# Shaping a minibinder against a nuclear transport factor 2 family protein

The target is a nuclear transport factor 2 family protein from an unclassified Novosphingobium. Its binding site combines a helix, a largely hydrophobic patch of strands and neighbouring loops that carry several charged side chains.

Target sequence: MSEELLQQMLDYKEIIELKARFGRLADAKDWEGFKNVFTPDATFDLGNGQLMHGGETYAYAVRDMLKGATSLHRFLMPEITFEGPTEARGIWMINDYNEWQPDPKTGERCGYKGYGREYETYRKINGAWKITSWRLRYDRLDPLPREPLPKSIAGGPDTLRDDAYLSAVVNPRGS

Starting binder, 65 residues: MKVPEIRELMRKYGISDEEFDEGFPRFVRFVLEIGDDVDEVDFTEDQVLAAYMWILIFRELLRPR

This is the structural model for those sequences.
């Protein structure tokens, strides 16, 4: 196996783990770690063609948008193309879940589940791969129901087993 | 920054008045957790940027399919 091919396999692993950190650090609200996934000059397109500039600017905007939210970002089944020893592109499938706190007066809920794709470019800088452009396109977004959760879901023995409404993330037996 | 200034800024970046009217109050209510009159609040630039990103996502939820 050539040295170049072996290095490309190692670079593939590093890019996969970089993207894993992208999701995990945002979900863990580790905004310094999340910021460091990007080059300082990274660009961001949420699907409207207008670009936001700057990895720090983007990271802190995400921090502020997700303050108080439960978020679960999952990225999977990437297609990675190398365009040189320090340049690559990636296409990822994304599933995400985001829910903010219910309205304290009414119990109204606010959140969504997303299904889509992310397109990225990467650069290897000082031996480390970083995201240098990022584009999101949702293929499907499902809002969470606005109604408060039923009281039977919120407490008591066997409540999850009797779930009449709650999403599939709840285990109806044994939670 | 007050709501009229924020609306004008977001309009420049492609957020329609309808999208703003649906999304910005919900951002203030659920993300900033402010329950009172939104017109009385003086928003920071950081809050406005976060609102813009939030509205871009939530307007996709409102598109007919």
């Amino acid at each position: 196996m050539s040295e170049e091919l072996l290095q490309q396999m190692l670079d593939y692993k590093e890019i996969i783990e970089l993207k894993a950190r992208f999701g995990r650090l945002a979900d863990a609200k580790d905004w310094e770690g999340f910021k460091n996934v990007f080059t300082p000059d990274a660009t961001f397109d949420l699907g409207n063609g207008q670009l936001m500039h700057g990895g720090e600017t983007y990271a802190y905007a995400v921090r502020d948008m997700l303050k108080g939210a439960t978020s679960l970002h999952r990225f999977l089944m990437p297609e990675i193309t190398f365009e040189g020893p320090t340049e690559a592109r990636g296409i990822w499938m994304i599933n995400d879940y985001n829910e903010w706190q219910p309205d304290p007066k009414t119990g109204e809920r606010c959140g969504y589940k997303g299904y889509g794709r992310e397109y990225e470019t990467y650069r290897k800088i000082n031996g480390a791969w970083k995201i240098t452009s990022w584009r999101l396109r949702y293929d499907r977004l499902d809002p969470l129901p606005r109604e408060p959760l039923p009281k039977s879901i919120a407490g008591g023995p066997d409540t999850l087993r009797d779930d009449a409404y709650l999403s599939a993330v709840v285990n109806p037996r044994g939670s | 920054m007050k709501v009229p200034e924020i609306r004008e800024l977001m309009r420049k970046y492609g957020i329609s008045d309808e999208e703003f009217d649906e999304g910005f109050p919900r951002f203030v209510r659920f993300v900033l957790e402010i329950g009172d009159d939104v017109d009385e609040v003086d928003f920071t630039e950081d809050q406005v940027l976060a609102a813009y990103m939030w509205i871009l996502i939530f307007r996709e939820l409102l598109r007919p399919r």

Nothing here was measured: the structures and all effects on binding are computed predictions.

The binder's third helix lays Met53, Trp54, Ile57 and Phe58 across a surface that includes target Leu46, Met65, Trp100 and Tyr112. Its second helix meets a target loop, where binder Arg26 pairs with target Glu108 and binder Arg29 with target Asp103 and Glu108.

Each step changes the baseline, the best design so far, and is judged against it. Residues belong to the binder unless marked as the target's.

## Step 1: R26K+L61V

What is the expected affinity change for the R26K+L61V variant?

Result: None to speak of, so the baseline stays. In the second helix, Lys26 loses the salt bridge to target Glu108 and remains near the like charge of target Arg146. In the third, the smaller Val61 gives up target Asp142 but still meets target Tyr112, Leu141 and Pro143, which may be enough.

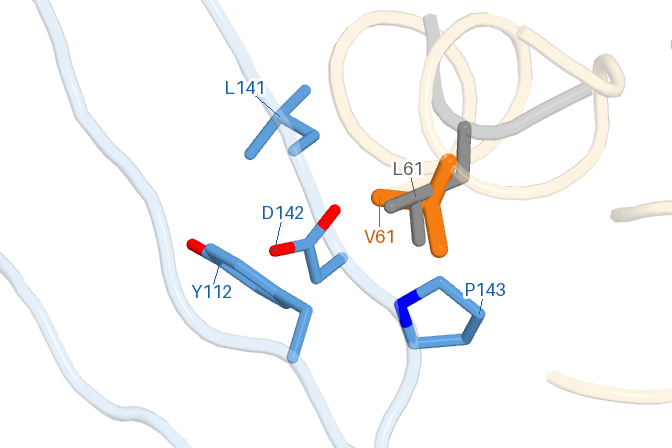
L61V beside target Tyr112, Leu141, Asp142 and Pro143, with the old side chain gray, the new one orange and target residues blue. Each close-up shows one of several predicted models, with close polar atoms joined by dashes; only those that persist from model to model count as bonds in the text.

## Step 2: Y13R+F58Y

True or false: Y13R+F58Y would cost the binder some of its predicted binding.

Result: False; modelled binding is retained, and the baseline stands. Tyr13, in the first helix, only grazes target Gln50, whereas Arg13 makes a backbone hydrogen bond with it. Tyr58 trades packing against target Trp100, Cys110 and Tyr112 for a hydrogen bond to target Arg146. Polar gains may offset the lost packing.

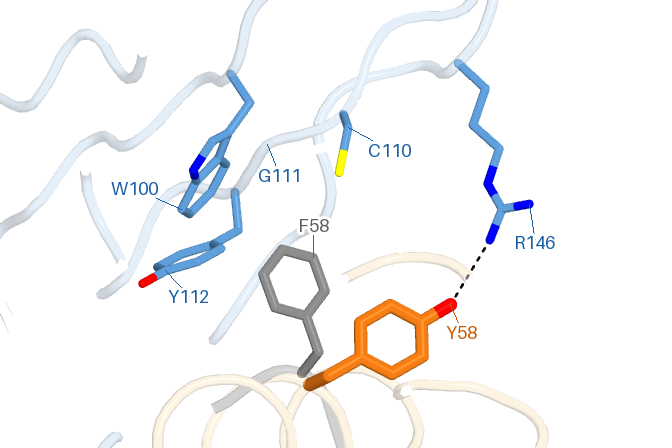
F58Y with target Trp100, Cys110, Tyr112 and Arg146.

## Step 3: R26N+A50S

Is complex formation favoured or disfavoured by R26N+A50S?

Result: Disfavoured, in the prediction. Neutral Asn26 loses the bridge to target Glu108 and finds no lasting partner. Ser50, in the third helix, stays against target Asp64 and Met65 and adds a hydrogen bond to the backbone of target Ala61. Removing a positive charge or burying a hydroxyl could outweigh that bond.

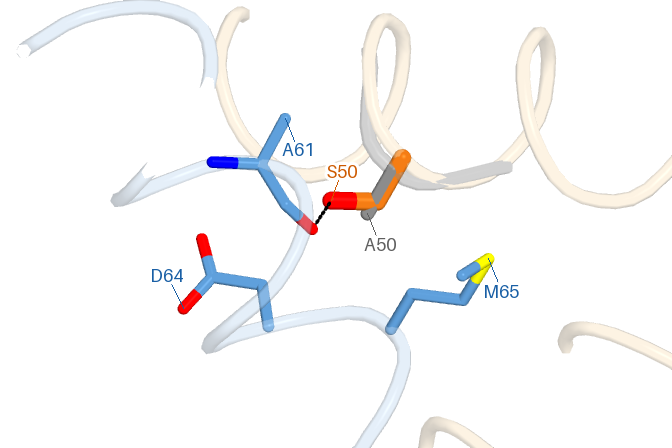
A50S with target Ala61, Asp64 and Met65.

## Step 4: R26W+L61Y

Would R26W+L61Y strengthen how the binder grips the target?

Result: No, it weakens the predicted grip. Trp26 exchanges the salt bridge for contact with target Cys110 and Arg146. Tyr61 only brushes target Leu141, and Phe58 loses its packing too. A large ring may fit poorly where leucine lies against the target's strands.

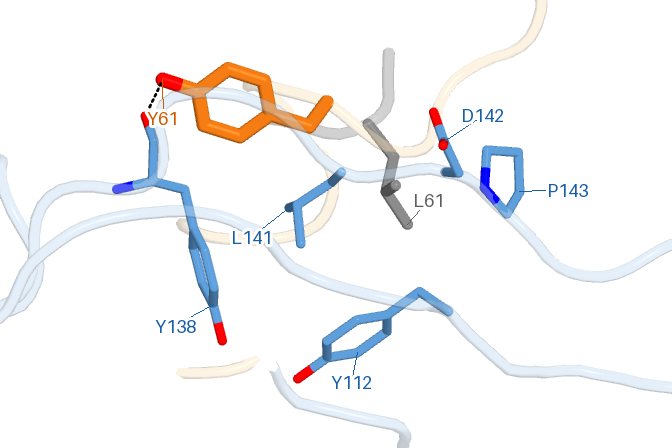
L61Y with target Tyr112, Tyr138, Leu141 and Pro143.

## Step 5: W54K+E60F

How is affinity expected to change with W54K+E60F?

Result: A large predicted decrease. In the baseline's third helix, Trp54 rests against target Met65, Trp100 and Cys110, and Glu60 against target Leu141. The variant cannot be placed reliably on the target, so its contacts are unknown. A lysine in hydrophobic surroundings is a plausible cost, though Phe60 may contribute.

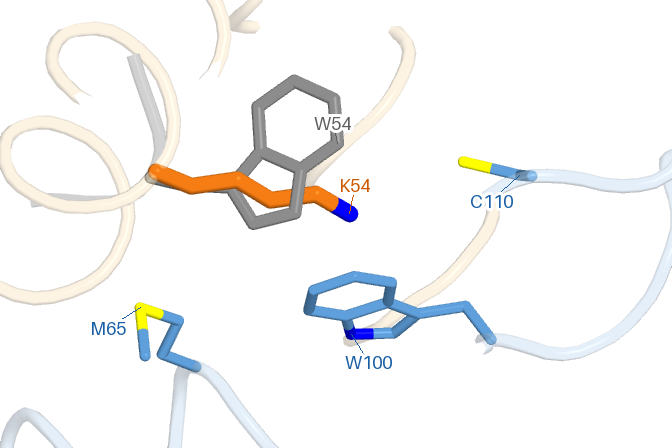
W54K with target Met65, Trp100 and Cys110.

## Step 6: F30D+E33L

True or false: F30D+E33L would reduce binding to the target.

Result: True, some predicted binding is lost. Phe30, in the second helix, lies along target Asp103, Glu108, Arg109 and Cys110, while Asp30 merely skims that loop. Arg26 also loses its salt bridge. An acid probably suits this acidic stretch poorly. In a binder loop, Leu33 grazes target Gln101 as Glu33 does.

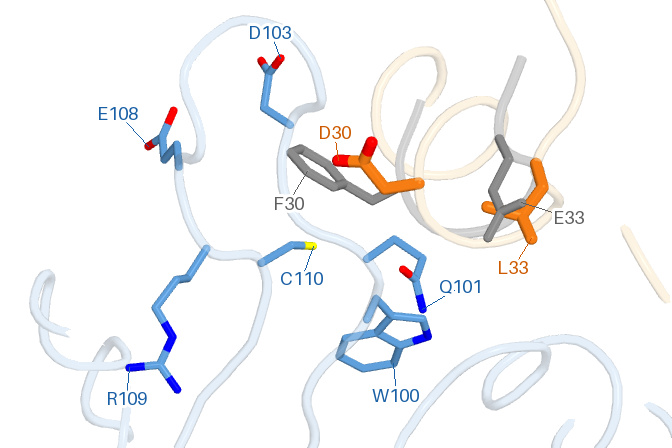
F30D+E33L with target Trp100, Gln101, Asp103, Glu108 and Cys110.

## Step 7: Y13T+E60F

Does Y13T+E60F favour or disfavour complex formation?

Result: It is predicted to disfavour it. Thr13, like tyrosine, has only marginal contact with target Gln50. Phe60 keeps target Leu141 and adds target Tyr138, but neighbouring Leu61 loses target Tyr112 and Asp142. The ring may gain its contact at its neighbour's expense.

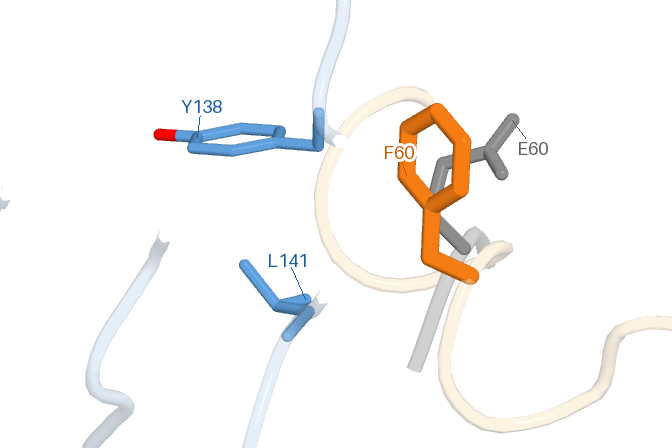
E60F with target Tyr138 and Leu141.

## Step 8: F30Y+E60A

Would F30Y+E60A tighten the binder's hold?

Result: No, the modelled hold weakens. Tyr30 keeps target Asp103 and Cys110 but loses target Glu108 and Arg109, and both Arg26 and Arg29 lose their bridges to target Glu108. Short Ala60 scarcely reaches target Leu141. Either the disturbed loop contacts or the thinner packing could be responsible.

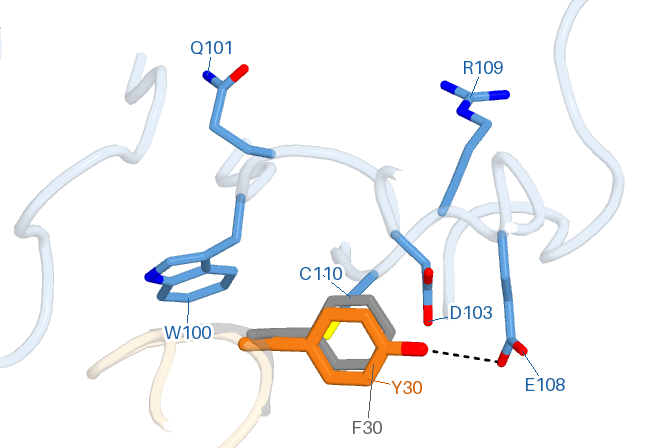
F30Y with target Asp103, Glu108, Arg109 and Cys110.

## Step 9: Y13R+R26K

What affinity change is expected for Y13R+R26K?

Result: Essentially none is predicted, and the starting design remains the baseline. Arg13 again makes a backbone hydrogen bond with target Gln50, while Lys26 has no stable partner. Together with step 1, this suggests that the bridge from Arg26 to target Glu108 is dispensable, at least when the position stays positive.

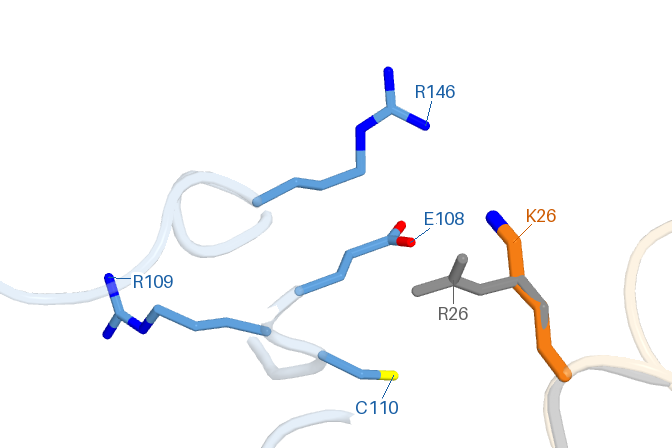
R26K with target Glu108, Arg109, Cys110 and Arg146.

## Step 10: K12E+E33Q

True or false: K12E+E33Q would cost the binder some binding.

Result: False; it gains predicted binding, and both changes enter the baseline. Neither lysine nor glutamate at position 12, in the first helix, holds a target contact. Gln33 still grazes target Gln101 and now also target Pro102 and Pro104, while Val31 loses target Met65. These contacts do not explain the gain, though removing a negative charge near the acidic target loop might help.

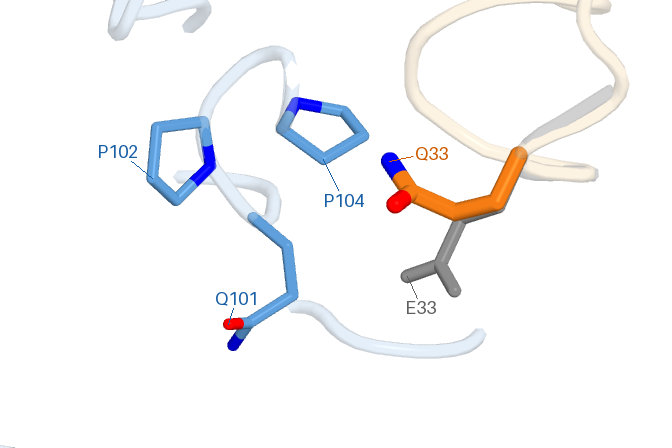
E33Q with target Gln101, Pro102 and Pro104.

## Step 11: L49H+I57Y

Is complex formation favoured or disfavoured by L49H+I57Y?

Result: Strongly disfavoured, as computed. In the third helix, Leu49 sits against target Met52 and Ala61, and His49 keeps neither. Tyr57 retains target Met65, Tyr112 and Tyr138 and also reaches target Leu136. More contact need not mean a better fit: the bulky ring and its hydroxyl may strain this hydrophobic patch, although histidine could share the blame.

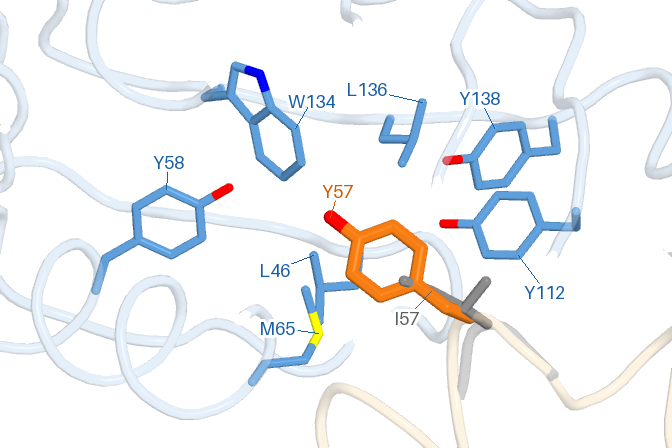
I57Y with target Met65, Tyr112, Leu136 and Tyr138.

## Step 12: L49N+L61V

Would L49N+L61V strengthen the binder's grip?

Result: Yes, predicted binding strengthens greatly, and both changes are carried forward. Small, polar Asn49 keeps target Met52 and releases target Ala61. Val61 preserves leucine's contacts with target Tyr112, Leu141 and Pro143. Elsewhere, Tyr13 settles against target Gln50, Val31 regains target Met65 and Asp46 forms a salt bridge with target Arg63, while Tyr52 loses its hydrogen bond to target Gln50.

The smaller side chains may let the binder seat better. L61V brings no gain in step 1, which hints at a role for Asn49, but neither change is tested alone.

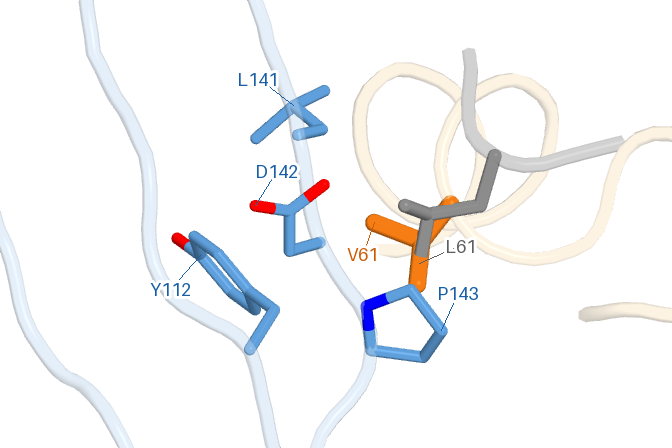
L61V with target Tyr112, Leu141, Asp142 and Pro143.

## Step 13: Y13W+N49E

What is the expected affinity change for Y13W+N49E?

Result: A large computed decrease. Trp13 only brushes target Gln50, where tyrosine now packs. Glu49 loses target Met52, and Met53 loses target Val62, although Tyr52 recovers its bond to target Gln50. Extra bulk at position 13 or a charge near the target's methionine may unsettle the fit.

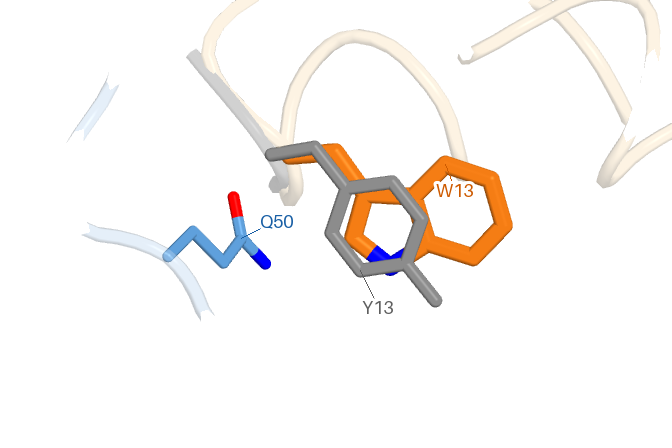
Y13W with target Gln50.

## Step 14: F30R+M53H

True or false: F30R+M53H would weaken binding.

Result: True, and the predicted loss is large. Arg30 hydrogen-bonds to the backbone of target Gln101 and Glu108, but Arg26 and Arg29 lose their bridges to that glutamate, perhaps through crowding of positive charges. His53 keeps target Leu46, Tyr58 and Met65 and loses target Met52, Ala61 and Val62. A rigid, polar ring probably fills this hydrophobic surface less well than flexible methionine.

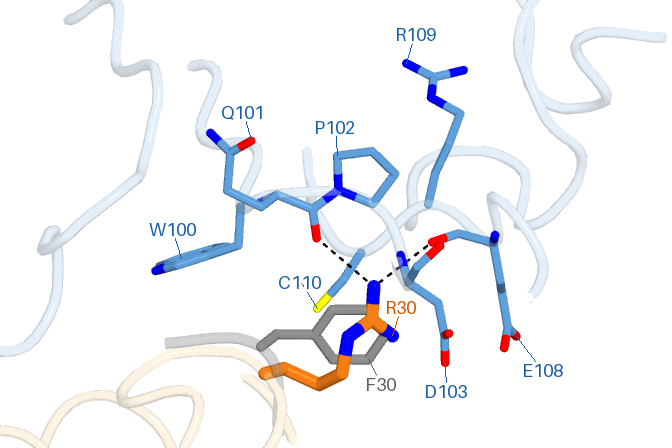
F30R with target Gln101, Asp103, Glu108 and Cys110.

## Step 15: R29F+V31L

Does R29F+V31L favour or disfavour the complex?

Result: The prediction strongly disfavours it. In the second helix, Phe29 leans on target Asp103 but cannot replace arginine's salt bridges. Arg26 and Phe30 also let go of target Glu108. Leu31 meets target Met65 and Trp100 just as valine does, so lost charge pairing seems the likelier cause, though added bulk may matter.

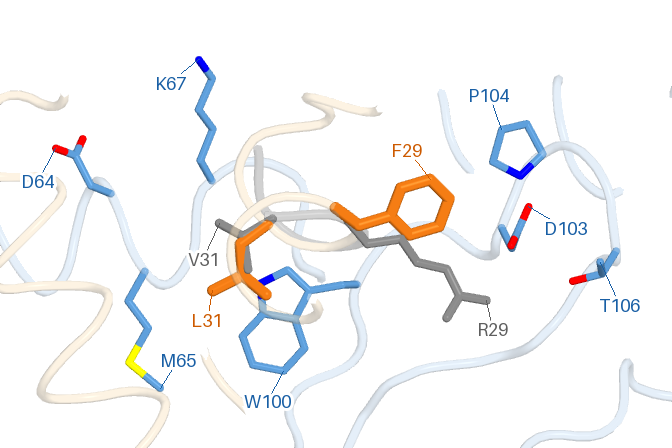
R29F+V31L with target Met65, Trp100 and Asp103.

## Step 16: D46E+E60F

Would D46E+E60F give the binder a firmer grip?

Result: No, the modelled grip is much weaker. Like aspartate, Glu46 in the third helix pairs with target Arg63 and sits near target Asp64. Phe60 stays on target Leu141, but Val61 loses target Tyr112 and Tyr13 loses its packing with target Gln50. The echo of step 7 suggests that Phe60 disturbs its neighbour, without ruling out a cost from Glu46.

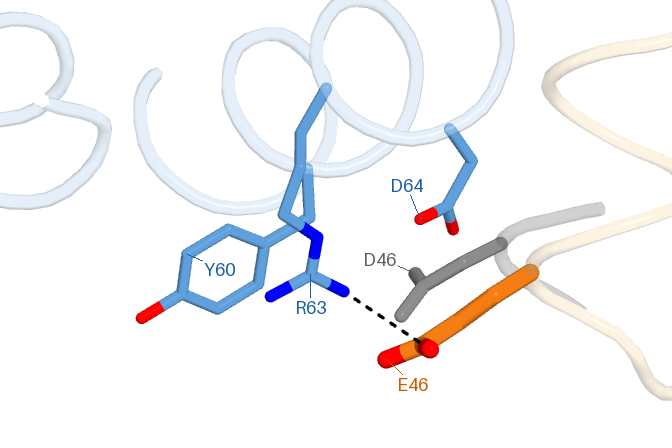
D46E with target Tyr60, Arg63 and Asp64.

## Step 17: Y52S+M53L

How is affinity expected to respond to Y52S+M53L?

Result: A decrease is predicted. Ser52, in the third helix, loses tyrosine's hydrogen bond to target Asn48. Leu53 keeps methionine's partners except target Met52. Asp46 loses its salt bridge and Trp54 loses target Cys110. Shorter reach may be the cost, and new backbone hydrogen bonds at Glu12 and Tyr13 apparently do not repay it.

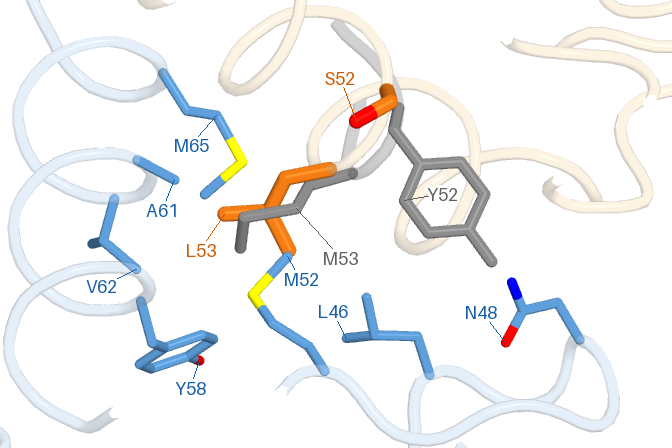
Y52S+M53L with target Leu46, Asn48, Met52, Tyr58 and Met65.

## The resulting design: K12E+E33Q+L49N+L61V

The best design is the baseline set in step 12. It is predicted to bind far better than the start, and its interface is modelled with confidence.

Final sequence: MKVPEIRELMREYGISDEEFDEGFPRFVRFVLQIGDDVDEVDFTEDQVNAAYMWILIFREVLRPR

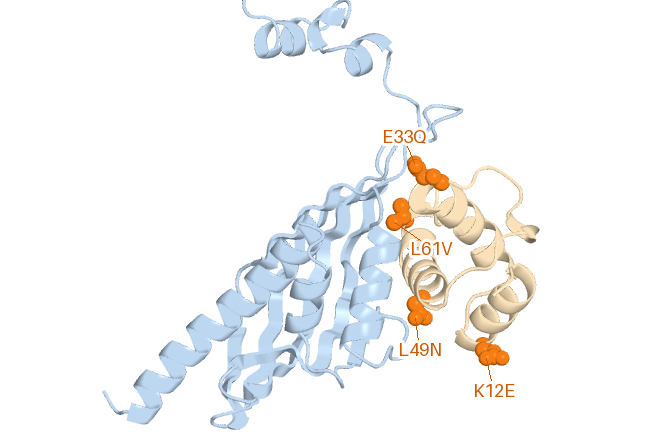
The whole final complex, with the target pale blue, the binder pale orange and side chains that differ from the start as orange spheres.

## What this target wants from a binder

Because the changes come in pairs, preferences at single positions are inferences. The predictions favour a hydrophobic face on the third helix: flexible Met53 against the target's helix, aromatic Trp54 and Phe58 near target Trp100, and aliphatic Ile57 with valine or leucine at position 61 over the target's strands. Around that face they favour small, neutral Asn49, Asp46 paired with target Arg63, and Tyr52 reaching target Asn48.

Along the target's acidic loop, they favour Arg29 for salt bridges, Phe30 for packing and a positive side chain at position 26. At the margins, they favour Glu12 together with neutral Gln33.

The predictions count against designs with a charge at position 30, 49 or 54, large rings at 60 or 61, polar rings at 30, 53 or 57, or an uncharged side chain at 26 or 29. On this target, a new contact often comes with the loss of others, so each change is best judged across the whole interface.